# Designing a minibinder against a Streptomycetaceae SRPBCC domain protein

A binder for this site had to meet two chemical demands at once: covering nonpolar side chains, and replacing the water stripped from neighbouring histidines, glutamines and acids. The target was an SRPBCC domain-containing protein from Streptomycetaceae, and the starting design was a helical minibinder of 94 residues. All structures and binding effects described here were computed, not measured.

Target sequence: MTKPLRYTVTIAASPKQVWDTLTTSEGTKATLFGCLIESSFAVGSRVDFVGYGPDGERIVQVYGDIEVFDPLKEFTYVQHPGAAHNEKHAETSCRMAHRLTPRGDSTELELTVDQWSDGNPAYEHAASSYPESDYLKGIKAQAETLAS

Starting binder sequence: MNVEEVEEYLDELIELLEEADEDEKQAIFYVDYKIRKLIKKLKDSSKPLDEFVKEMKEVFNIIFAIFGSFNKKDLKRFKEIIKEFKKELKENFE

The two are predicted to dock like this:
């Protein structure tokens, strides 16, 4: 049985600057392997993280089903690998819950990754490096760039 | 495509990863993209090689299943995986 993985980081930036890092393509390009973010951000709608190959082919690298979109407070989606990466992408998932709490001039960001699908290979990879998260470090760096 | 052409393709992937530095997020996408193109080429011409390269890709899929699990050592691991598969290719397919 998998366990929830919980990460926290304090970011010297406003909640809006952290939020923009999570929800705009400028932010996701810096933090998610150059991917653009594409979504209406409606609860129940899809969010796509899109990359492009050297010859311009559009590839949905990862997609999510949005459960929470509460501006400046919470962005939560059930994440799947893109179809190009996994034939069983629809059955392979985990929930990514980003929660922001103001802390004076800083923002505390909490990421909880849970509700792992059965046999999801990403769990052992993520658990082996826990509590390290280059994703959270990247978000911190990008948001602080926006603040400076 | 034959074994020699696949081996050359794997060499190109290794070179791409060796030229990347610590901030090489895009190199991983380019390697993944090239592997998917190789699988497509092999599907129509050589089922045993197609199956072999698909096994290698499944090892990479772990990272694309969750963006938050990526770390700097994954690039080195990708190089090692490709080199091991290149060795297996020579041993199994001549």
């Amino acid at each position: 049985m998998t366990k929830p993985l919980r990460y926290t980081v304090t970011i010297a930036a406003s909640p809006k600057q952290v939020w923009d890092t999570l929800t705009t393509s400028e932010g996701t390009k810096a933090t998610l392997f150059g991917c653009l973010i594409e979504s209406s951000f409606a609860v129940g709608s899809r969010v796509d993280f899109v990359g492009y190959g050297p010859d311009g082919e559009r590839i949905v690298q990862v997609y999510g089903d949005i459960e929470v979109f509460d501006p400046l407070k919470e962005f939560t989606y059930v994440q799947h690998p893109g179809a190009a990466h996994n034939e069983k992408h629809a059955e392979t998932s985990c929930r990514m819950a980003h929660r922001l709490t103001p802390r004076g001039d800083s923002t505390e960001l909490e990421l909880t990754v849970d509700q792992w699908s059965d046999g999801n290979p990403a769990y052992e990879h993520a658990a082996s490096s826990y509590p390290e998260s280059d994703y959270l470090k990247g978000i911190k760096a990008q948001a602080e760039t926006l603040a400076s | 495509m034959n074994v020699e052409e696949v081996e050359e393709y794997l060499d190109e992937l290794i070179e791409l990863l060796e030229e990347a530095d610590e901030d090489e997020k895009q190199a991983i996408f380019y390697v993944d993209y090239k592997i998917r193109k190789l699988i497509k080429k092999l599907k129509d011409s050589s089922k045993p090689l197609d199956e072999f390269v698909k096994e290698m890709k499944e090892v990479f899929n772990i990272i694309f299943a969750i963006f938050g699990s990526f770390n700097k050592k994954d690039l080195k691991r990708f190089k090692e995986i490709i080199k091991e598969f290149k060795k297996e290719l020579k041993e199994n397919f001549e």

Each mutant was made from, and compared with, the baseline, meaning the best design up to that point. Mutated residues belong to the binder, and the partners they touch belong to the target.

## 1. Phe70 to Met and Arg77 to Gln

Phe70, in the loop between helices 3 and 4, rested on target Phe33, while Arg77 in helix 4 had no lasting partner. The pair was predicted to be damaging. No reliable binding mode emerged, so the loss of aromatic packing was only a possible cause.

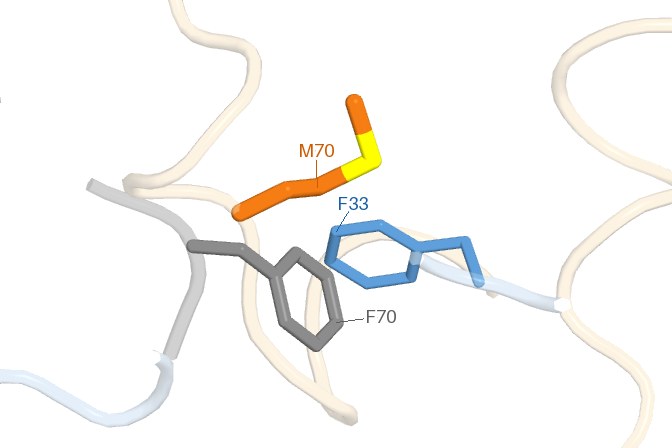
Phe70 to Met beside target Phe33, with the old side chain in gray, the new one in orange and the target in blue. Here and below, any dashes link polar atoms that lie close in one sampled model; only those that persist from model to model count as bonds in the text.

## 2. Phe29 to Tyr and Ala65 to Lys

Phe29 in helix 2 lay against target Phe33 and Gln61. Ala65 in helix 3 touched Ala122 and hydrogen-bonded through its backbone to Gln79. Predicted affinity was lower. The mutant could not be placed with confidence, though a long, charged lysine may have crowded the space that alanine had occupied.

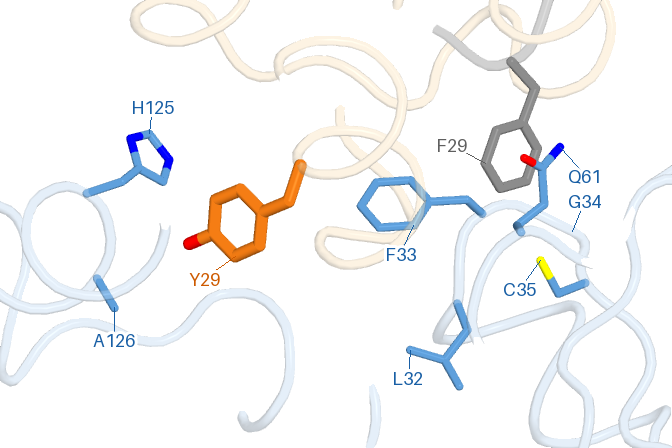
Phe29 to Tyr, laid onto the earlier pose, near target Phe33, Cys35 and Gln61.

## 3. Asn61 to Arg and Asp74 to Lys

Asn61 in helix 3 packed against target His85 and hydrogen-bonded to its backbone, and Asp74 in helix 4 bonded to His125. The calculation disfavored this mutant. Its position on the target was uncertain, but long cations may have been poor substitutes for these short polar groups.

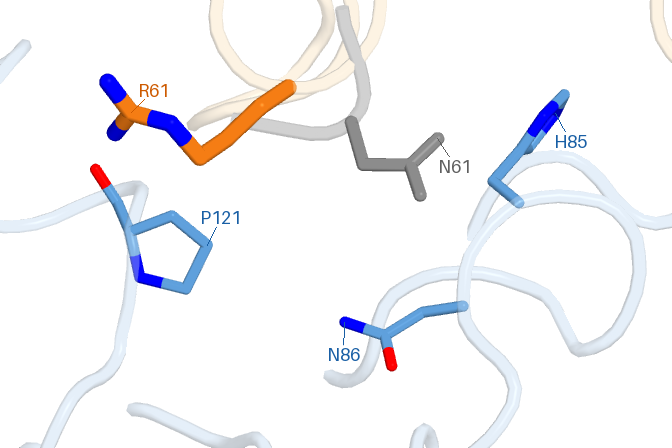
Asn61 to Arg near target His85, Asn86 and Pro121.

## 4. Phe70 to Leu and Asp74 to Leu

Phe70 had contacted target Phe33, and Asp74 had hydrogen-bonded to His125. Replacing both was predicted to be harmful. There was no dependable complex to inspect, although leucine could supply neither an aromatic ring nor a side-chain hydrogen bond.

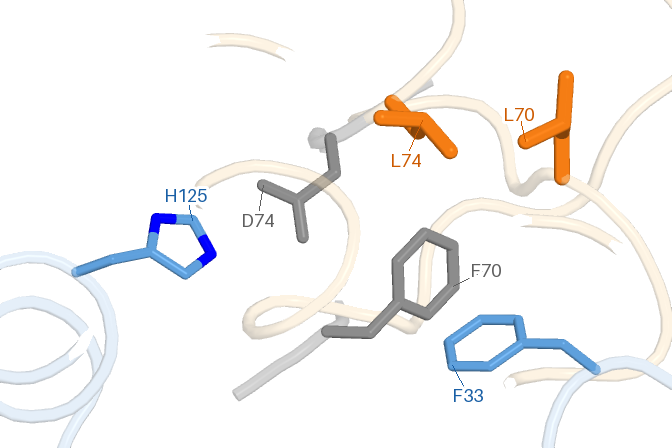
Phe70 to Leu and Asp74 to Leu, laid onto the earlier pose, with target Phe33 and His125.

## 5. Asp32 to Tyr and Ile63 to Val

Asp32 in helix 2 only grazed target Gln61 and His85, and Ile63 in helix 3 made no consistent contact. The mutations were predicted to be damaging. The binding mode was unresolved, and such sparse original contacts did not explain the result.

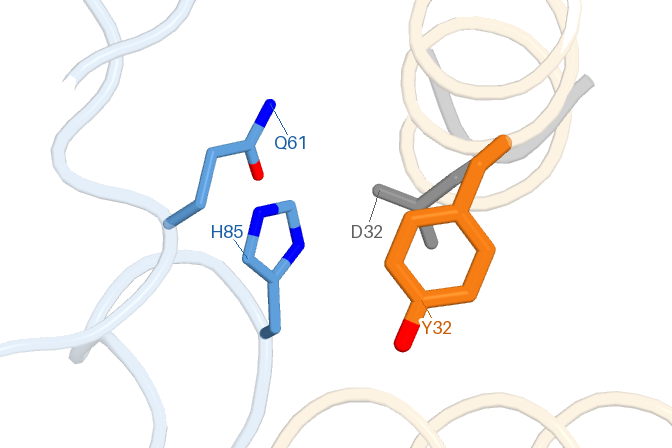
Asp32 to Tyr near target Gln61 and His85.

## 6. Phe29 to Leu and Asn71 to Lys

Phe29 sat against target Phe33 and Gln61, and the loop residue Asn71 against Asp134. This mutant had lower predicted affinity. Lysine might have paired with the acid, but no trustworthy placement was found, and the cost could not be assigned to either mutation.

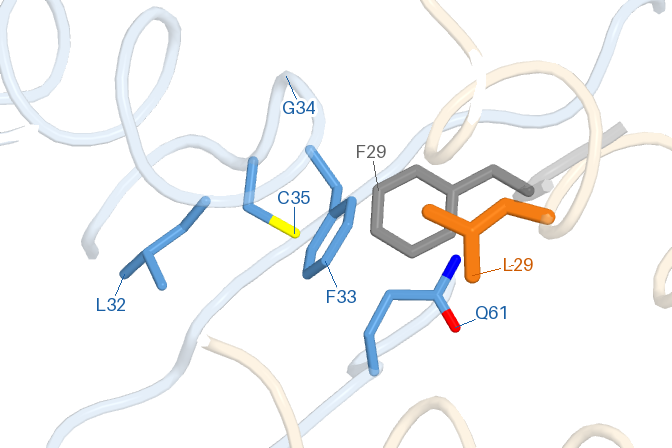
Phe29 to Leu, laid onto the earlier pose, near target Phe33, Cys35 and Gln61.

## 7. Phe29 to Leu and Ile66 to Asn

Phe29 covered target Phe33 and Gln61, while Ile66, at the start of the loop, reached Cys94, Met96, Val113, Trp116 and Ala122. Predicted affinity was much higher, and this mutant became the baseline.

Leu29 kept the same partners, and Asn66 retained only Cys94 and Trp116. Binder Ala65 gained Pro121, and binder Phe67 left Phe49 but formed a backbone hydrogen bond to Gln79. A polar residue that reached less deeply may have let the loop settle better. Leu29 had also appeared in mutant 6, which pointed toward Asn66 without isolating it.

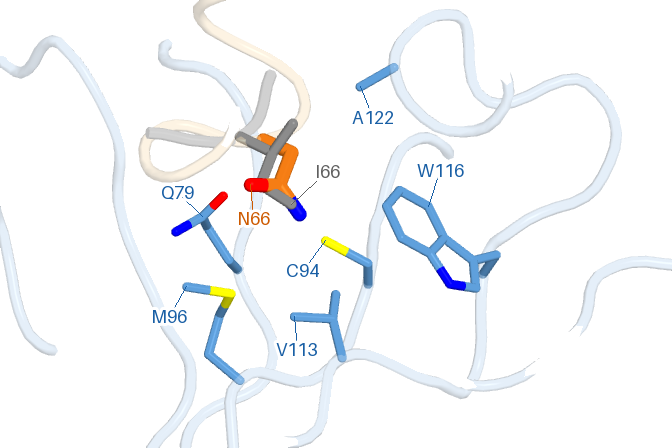
Ile66 to Asn among target Gln79, Cys94, Met96, Val113, Trp116 and Ala122.

## 8. Leu29 to Thr and Asp74 to Gln

Leu29 touched target Phe33 and Gln61, and Asp74 still bonded to His125. The pair was predicted to be tolerated, with no clear gain, so the baseline stayed.

The binder shifted, with Thr29 hydrogen-bonding to the backbone of Phe33 and Gln74 lacking a steady partner. Binder Asp32 gained a bond to Gln61, while Asn66 left Cys94 and Trp116. Gains and losses apparently balanced.

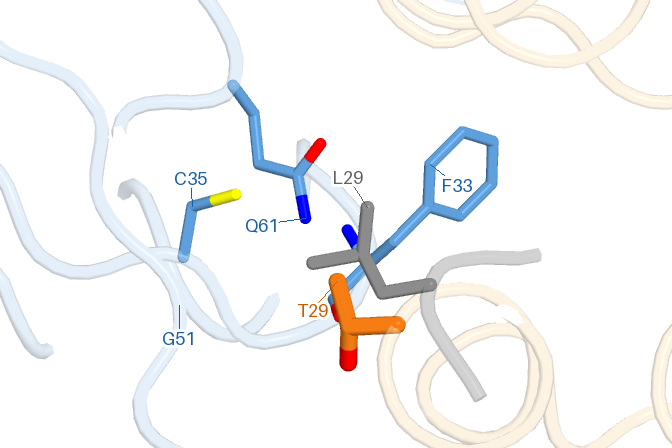
Leu29 to Thr near target Phe33, Cys35, Gly51 and Gln61.

## 9. Asp32 to Ser, Ile62 to Pro and Phe64 to Leu

Asp32 brushed target Gln61 and His85. In helix 3, Ile62 lay on Pro121 and His125, and Phe64 on Gln61 and His85. The calculation strongly disfavored the combination. No credible complex resulted; losing the ring against His85 was one possible cause among the three mutations.

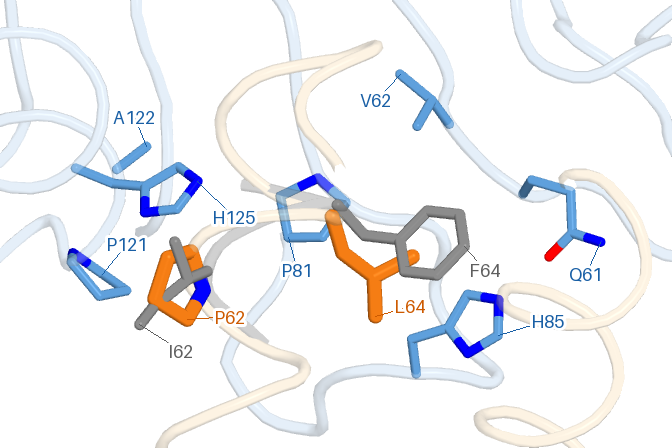
Phe64 to Leu and Ile62 to Pro near target Gln61, His85, Pro121 and His125.

## 10. Phe64 to His and Phe67 to Gln

Phe64 contacted target Gln61 and His85. Phe67, in the loop, nestled against Leu32, Phe33, Cys35 and Val62, with its backbone bonded to Gln79. The mutations were predicted to be very harmful. The binder had no well-defined position, perhaps because two hydrophobic anchors had become polar together.

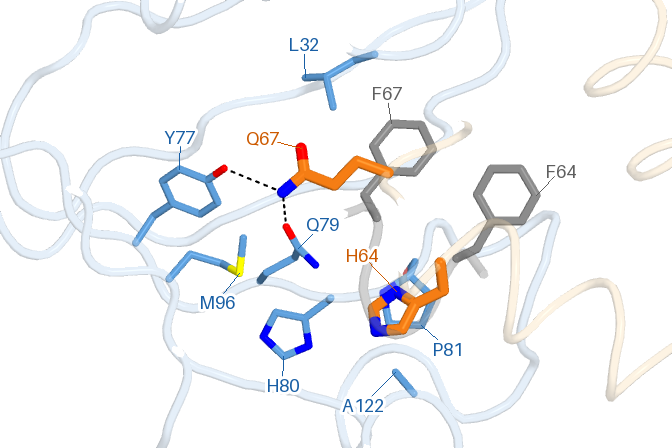
Phe67 to Gln and Phe64 to His near target Leu32, Tyr77, Gln79 and Pro81.

## 11. Leu29 to Ser and Asp32 to Arg

In helix 2, Leu29 leaned on target Phe33 and Gln61, and Asp32 lightly touched Gln61 and His85. Predicted affinity was far lower, and the binding mode was left undetermined. Polar threonine had been tolerated at 29, so the likelier problems were serine's smaller size or the bulk and reversed charge of Arg32.

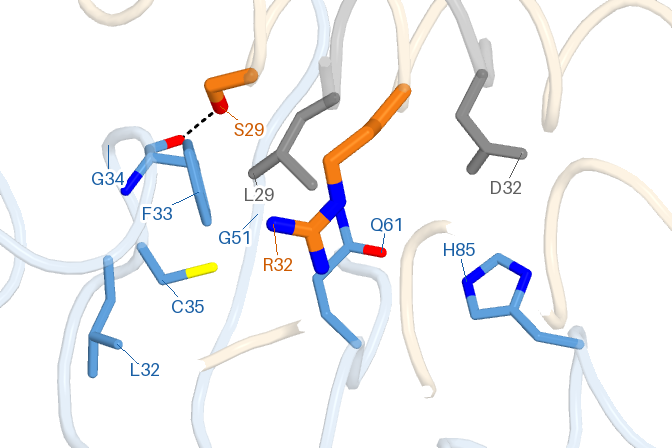
Leu29 to Ser and Asp32 to Arg near target Phe33, Gln61 and His85.

## 12. Phe70 to Leu and Asn71 to Asp

Phe70 packed against target Phe33, while Asn71 now only skimmed His125, Ser129 and Asp134. This pair was predicted to be damaging.

Leu70 held on to Phe33, but Asp71 put a negative charge close to Asp134, and repulsion probably contributed. The salt bridge from binder Lys37 to Asp55 and the backbone bond from binder Phe67 to Gln79 also disappeared.

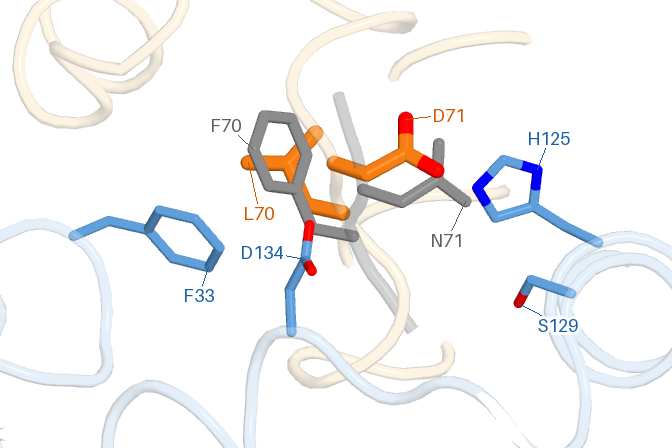
Phe70 to Leu and Asn71 to Asp with target Phe33, His125, Ser129 and Asp134.

## 13. Phe67 to Leu and Ser69 to Asp

Phe67 touched target Leu32, Phe33, Cys35 and Val62 and bonded to Gln79, and Ser69 in the same loop touched Ala126. The mutant was disfavored by the calculation.

Leu67 lost Cys35 and Gln79. Asp69 hydrogen-bonded to Ser133 and to the backbone of Asp134 and Tyr135, while binder Lys37 lost its salt bridge to Asp55. The new bonds may not have repaid the cost of removing water from a carboxylate near an acidic loop.

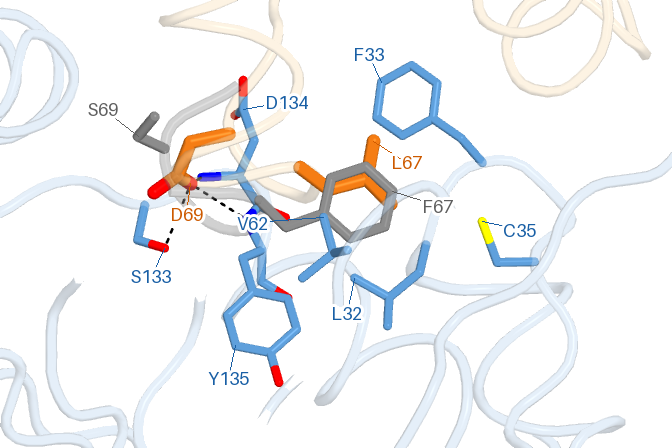
Phe67 to Leu and Ser69 to Asp near target Phe33, Val62, Ser133, Asp134 and Tyr135.

## 14. Leu29 to Tyr, Ile62 to Asp and Ser69 to Thr

Leu29 had met target Phe33 and Gln61, Ile62 had met Pro121 and His125, and Ser69 had met Ala126. Together the mutations were predicted to be severely damaging. No convincing arrangement was found. A charge against nonpolar Pro121 was a plausible cause, as was Tyr29, which mutant 2 had shared.

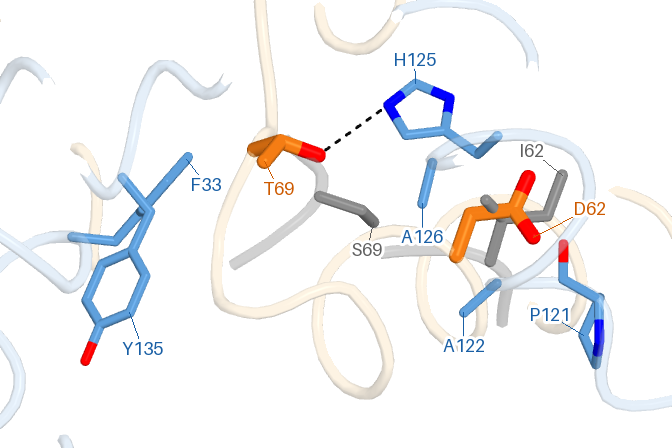
Ser69 to Thr and Ile62 to Asp near target Pro121, His125 and Ala126.

## 15. Asn61 to Leu and Phe64 to Tyr

In this baseline, Asn61 hydrogen-bonded to target Asn86 and touched Pro121, and Phe64 lay on Gln61 and His85. The mutant's predicted affinity was much lower.

The binder moved, leaving Leu61 with only Pro121 and Tyr64 with only His85. Binder Ile62 and Ala65 both came away from Pro121. The missing hydrogen bond or the added hydroxyl may have unseated helix 3.

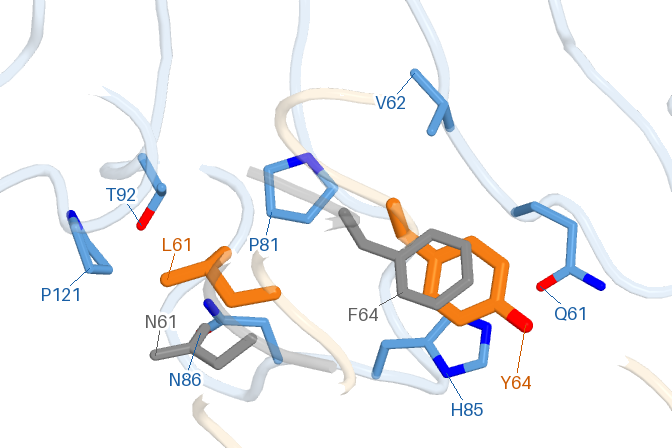
Phe64 to Tyr and Asn61 to Leu near target Gln61, His85, Asn86 and Pro121.

## 16. Phe64 to Met, Phe67 to Ile and Asn71 to Arg

Phe64 rested on target Gln61 and His85, Phe67 on the patch around Phe33, and Asn71 loosely near His125, Ser129 and Asp134. The set was predicted to be harmful.

In a shifted complex, Met64 left His85 and lay on Phe33, Gln61 and Val62. Ile67 reached Tyr7, Met96, Val113, Trp116 and Ala126, and Arg71 bonded to Ser128. Ile67 thus occupied much the same site as the original Ile66, suggesting again that filling it brought no advantage.

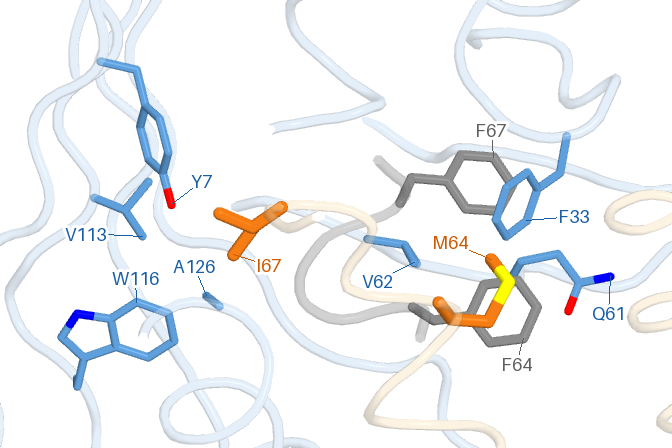
Phe67 to Ile and Phe64 to Met, with the old binder laid onto the new pose, near target Phe33, Val62, Val113 and Trp116.

## 17. Gln26 to Lys and Ile62 to Pro

Gln26 in helix 2 touched target Gly34, and Ile62 packed against Pro121 and His125. The pair was predicted to be advantageous and was carried forward as the baseline.

Lys26 made only glancing contact with Phe33 and Gly34, while Pro62 kept both partners. Binder Tyr33 gained a hydrogen bond to Glu57, and binder Lys34 reached Pro54. Proline may have stiffened the approach to the loop, or lysine may have complemented nearby acids. Evidently Pro62 was not harmful in every setting, despite mutant 9.

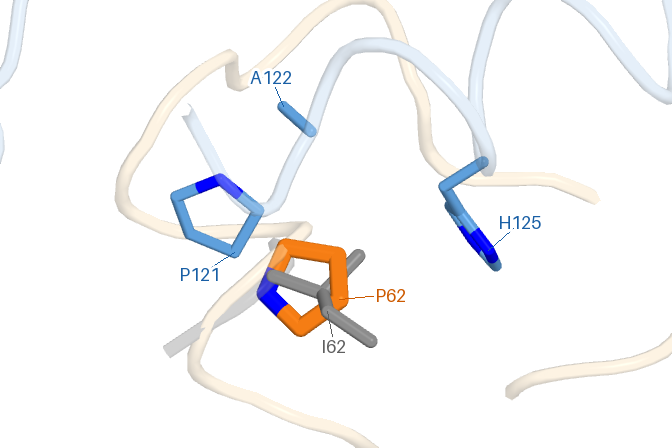
Ile62 to Pro beside target Pro121, Ala122 and His125.

## 18. Asp23 to Lys, Ala65 to Gly and Phe67 to Ile

Asp23, in the loop before helix 2, had no steady partner, and Ala65 touched target Pro121. Phe67 contacted Leu32, Phe33, Cys35, Gln61 and Val62 and bonded to Gln79. The calculation favored this mutant, which became the baseline.

Lys23 also lacked a steady partner, Gly65 grazed the region around Pro81, and Ile67 kept only Phe33. Binder Leu29 gained Cys35 and binder Asp32 bonded to Gln61, although Tyr33 lost its bond to Glu57. Smaller residues may have let helix 2 sit closer, but no mutation was isolated.

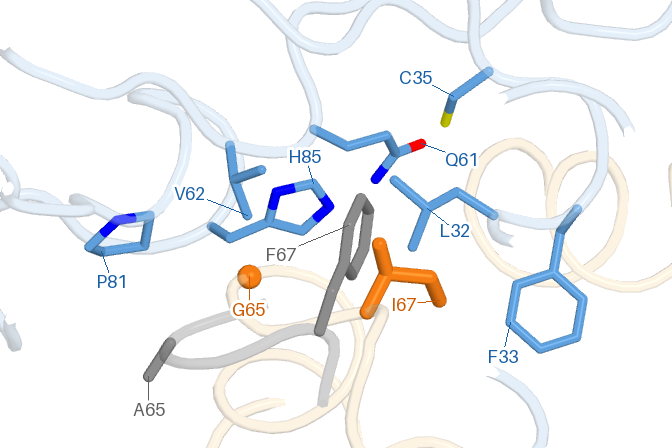
Phe67 to Ile and Ala65 to Gly near target Phe33, Gln61, Val62, Pro81 and His85.

## What the predictions favor on this target

Mutant 18 was the best design overall, with a confidently modelled interface and much higher predicted affinity than the start. It carried Asp23 to Lys, Gln26 to Lys, Phe29 to Leu, Ile62 to Pro, Ala65 to Gly, Ile66 to Asn and Phe67 to Ile.

Final binder sequence: MNVEEVEEYLDELIELLEEADEKEKKAILYVDYKIRKLIKKLKDSSKPLDEFVKEMKEVFNPIFGNIGSFNKKDLKRFKEIIKEFKKELKENFE

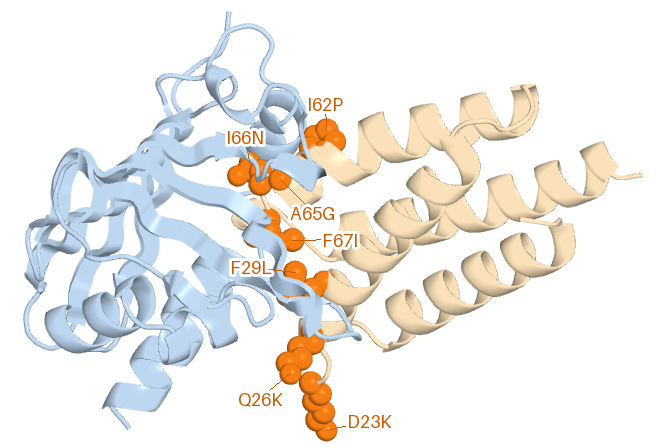
The final complex, with the target in pale blue, the binder in pale orange and side chains that differ from the start as orange spheres.

The predictions favored a nonpolar cover over target Phe33, supplied by binder Ile28, Leu29, Ile67 and Phe70. They also favored binder Phe64 against His85, Pro62 against Pro121, and aromatic Tyr30 and Tyr33 over Gly53 and Pro54, with a tiny residue at 65.

Around this packing, the modelled interface relied on short polar side chains. Binder Asn66 bonded to Gln79 and Tyr130, Asp32 to Gln61 and His85, Ser69 and Asp74 to His125, and Asn71 to Ser129. Binder Lys73 paired with Glu132.

The calculations argued against replacing Phe64, Phe70 or Asn61, and against bulky residues at 32 or 65, tyrosine at 29, glutamine at 67, and acids at 62, 69 or 71. These warnings were tentative, since mutations always came in combination. Overall, the predictions favored covering Phe33 and pairing the polar groups around it over driving a hydrophobic side chain toward Met96 and Val113.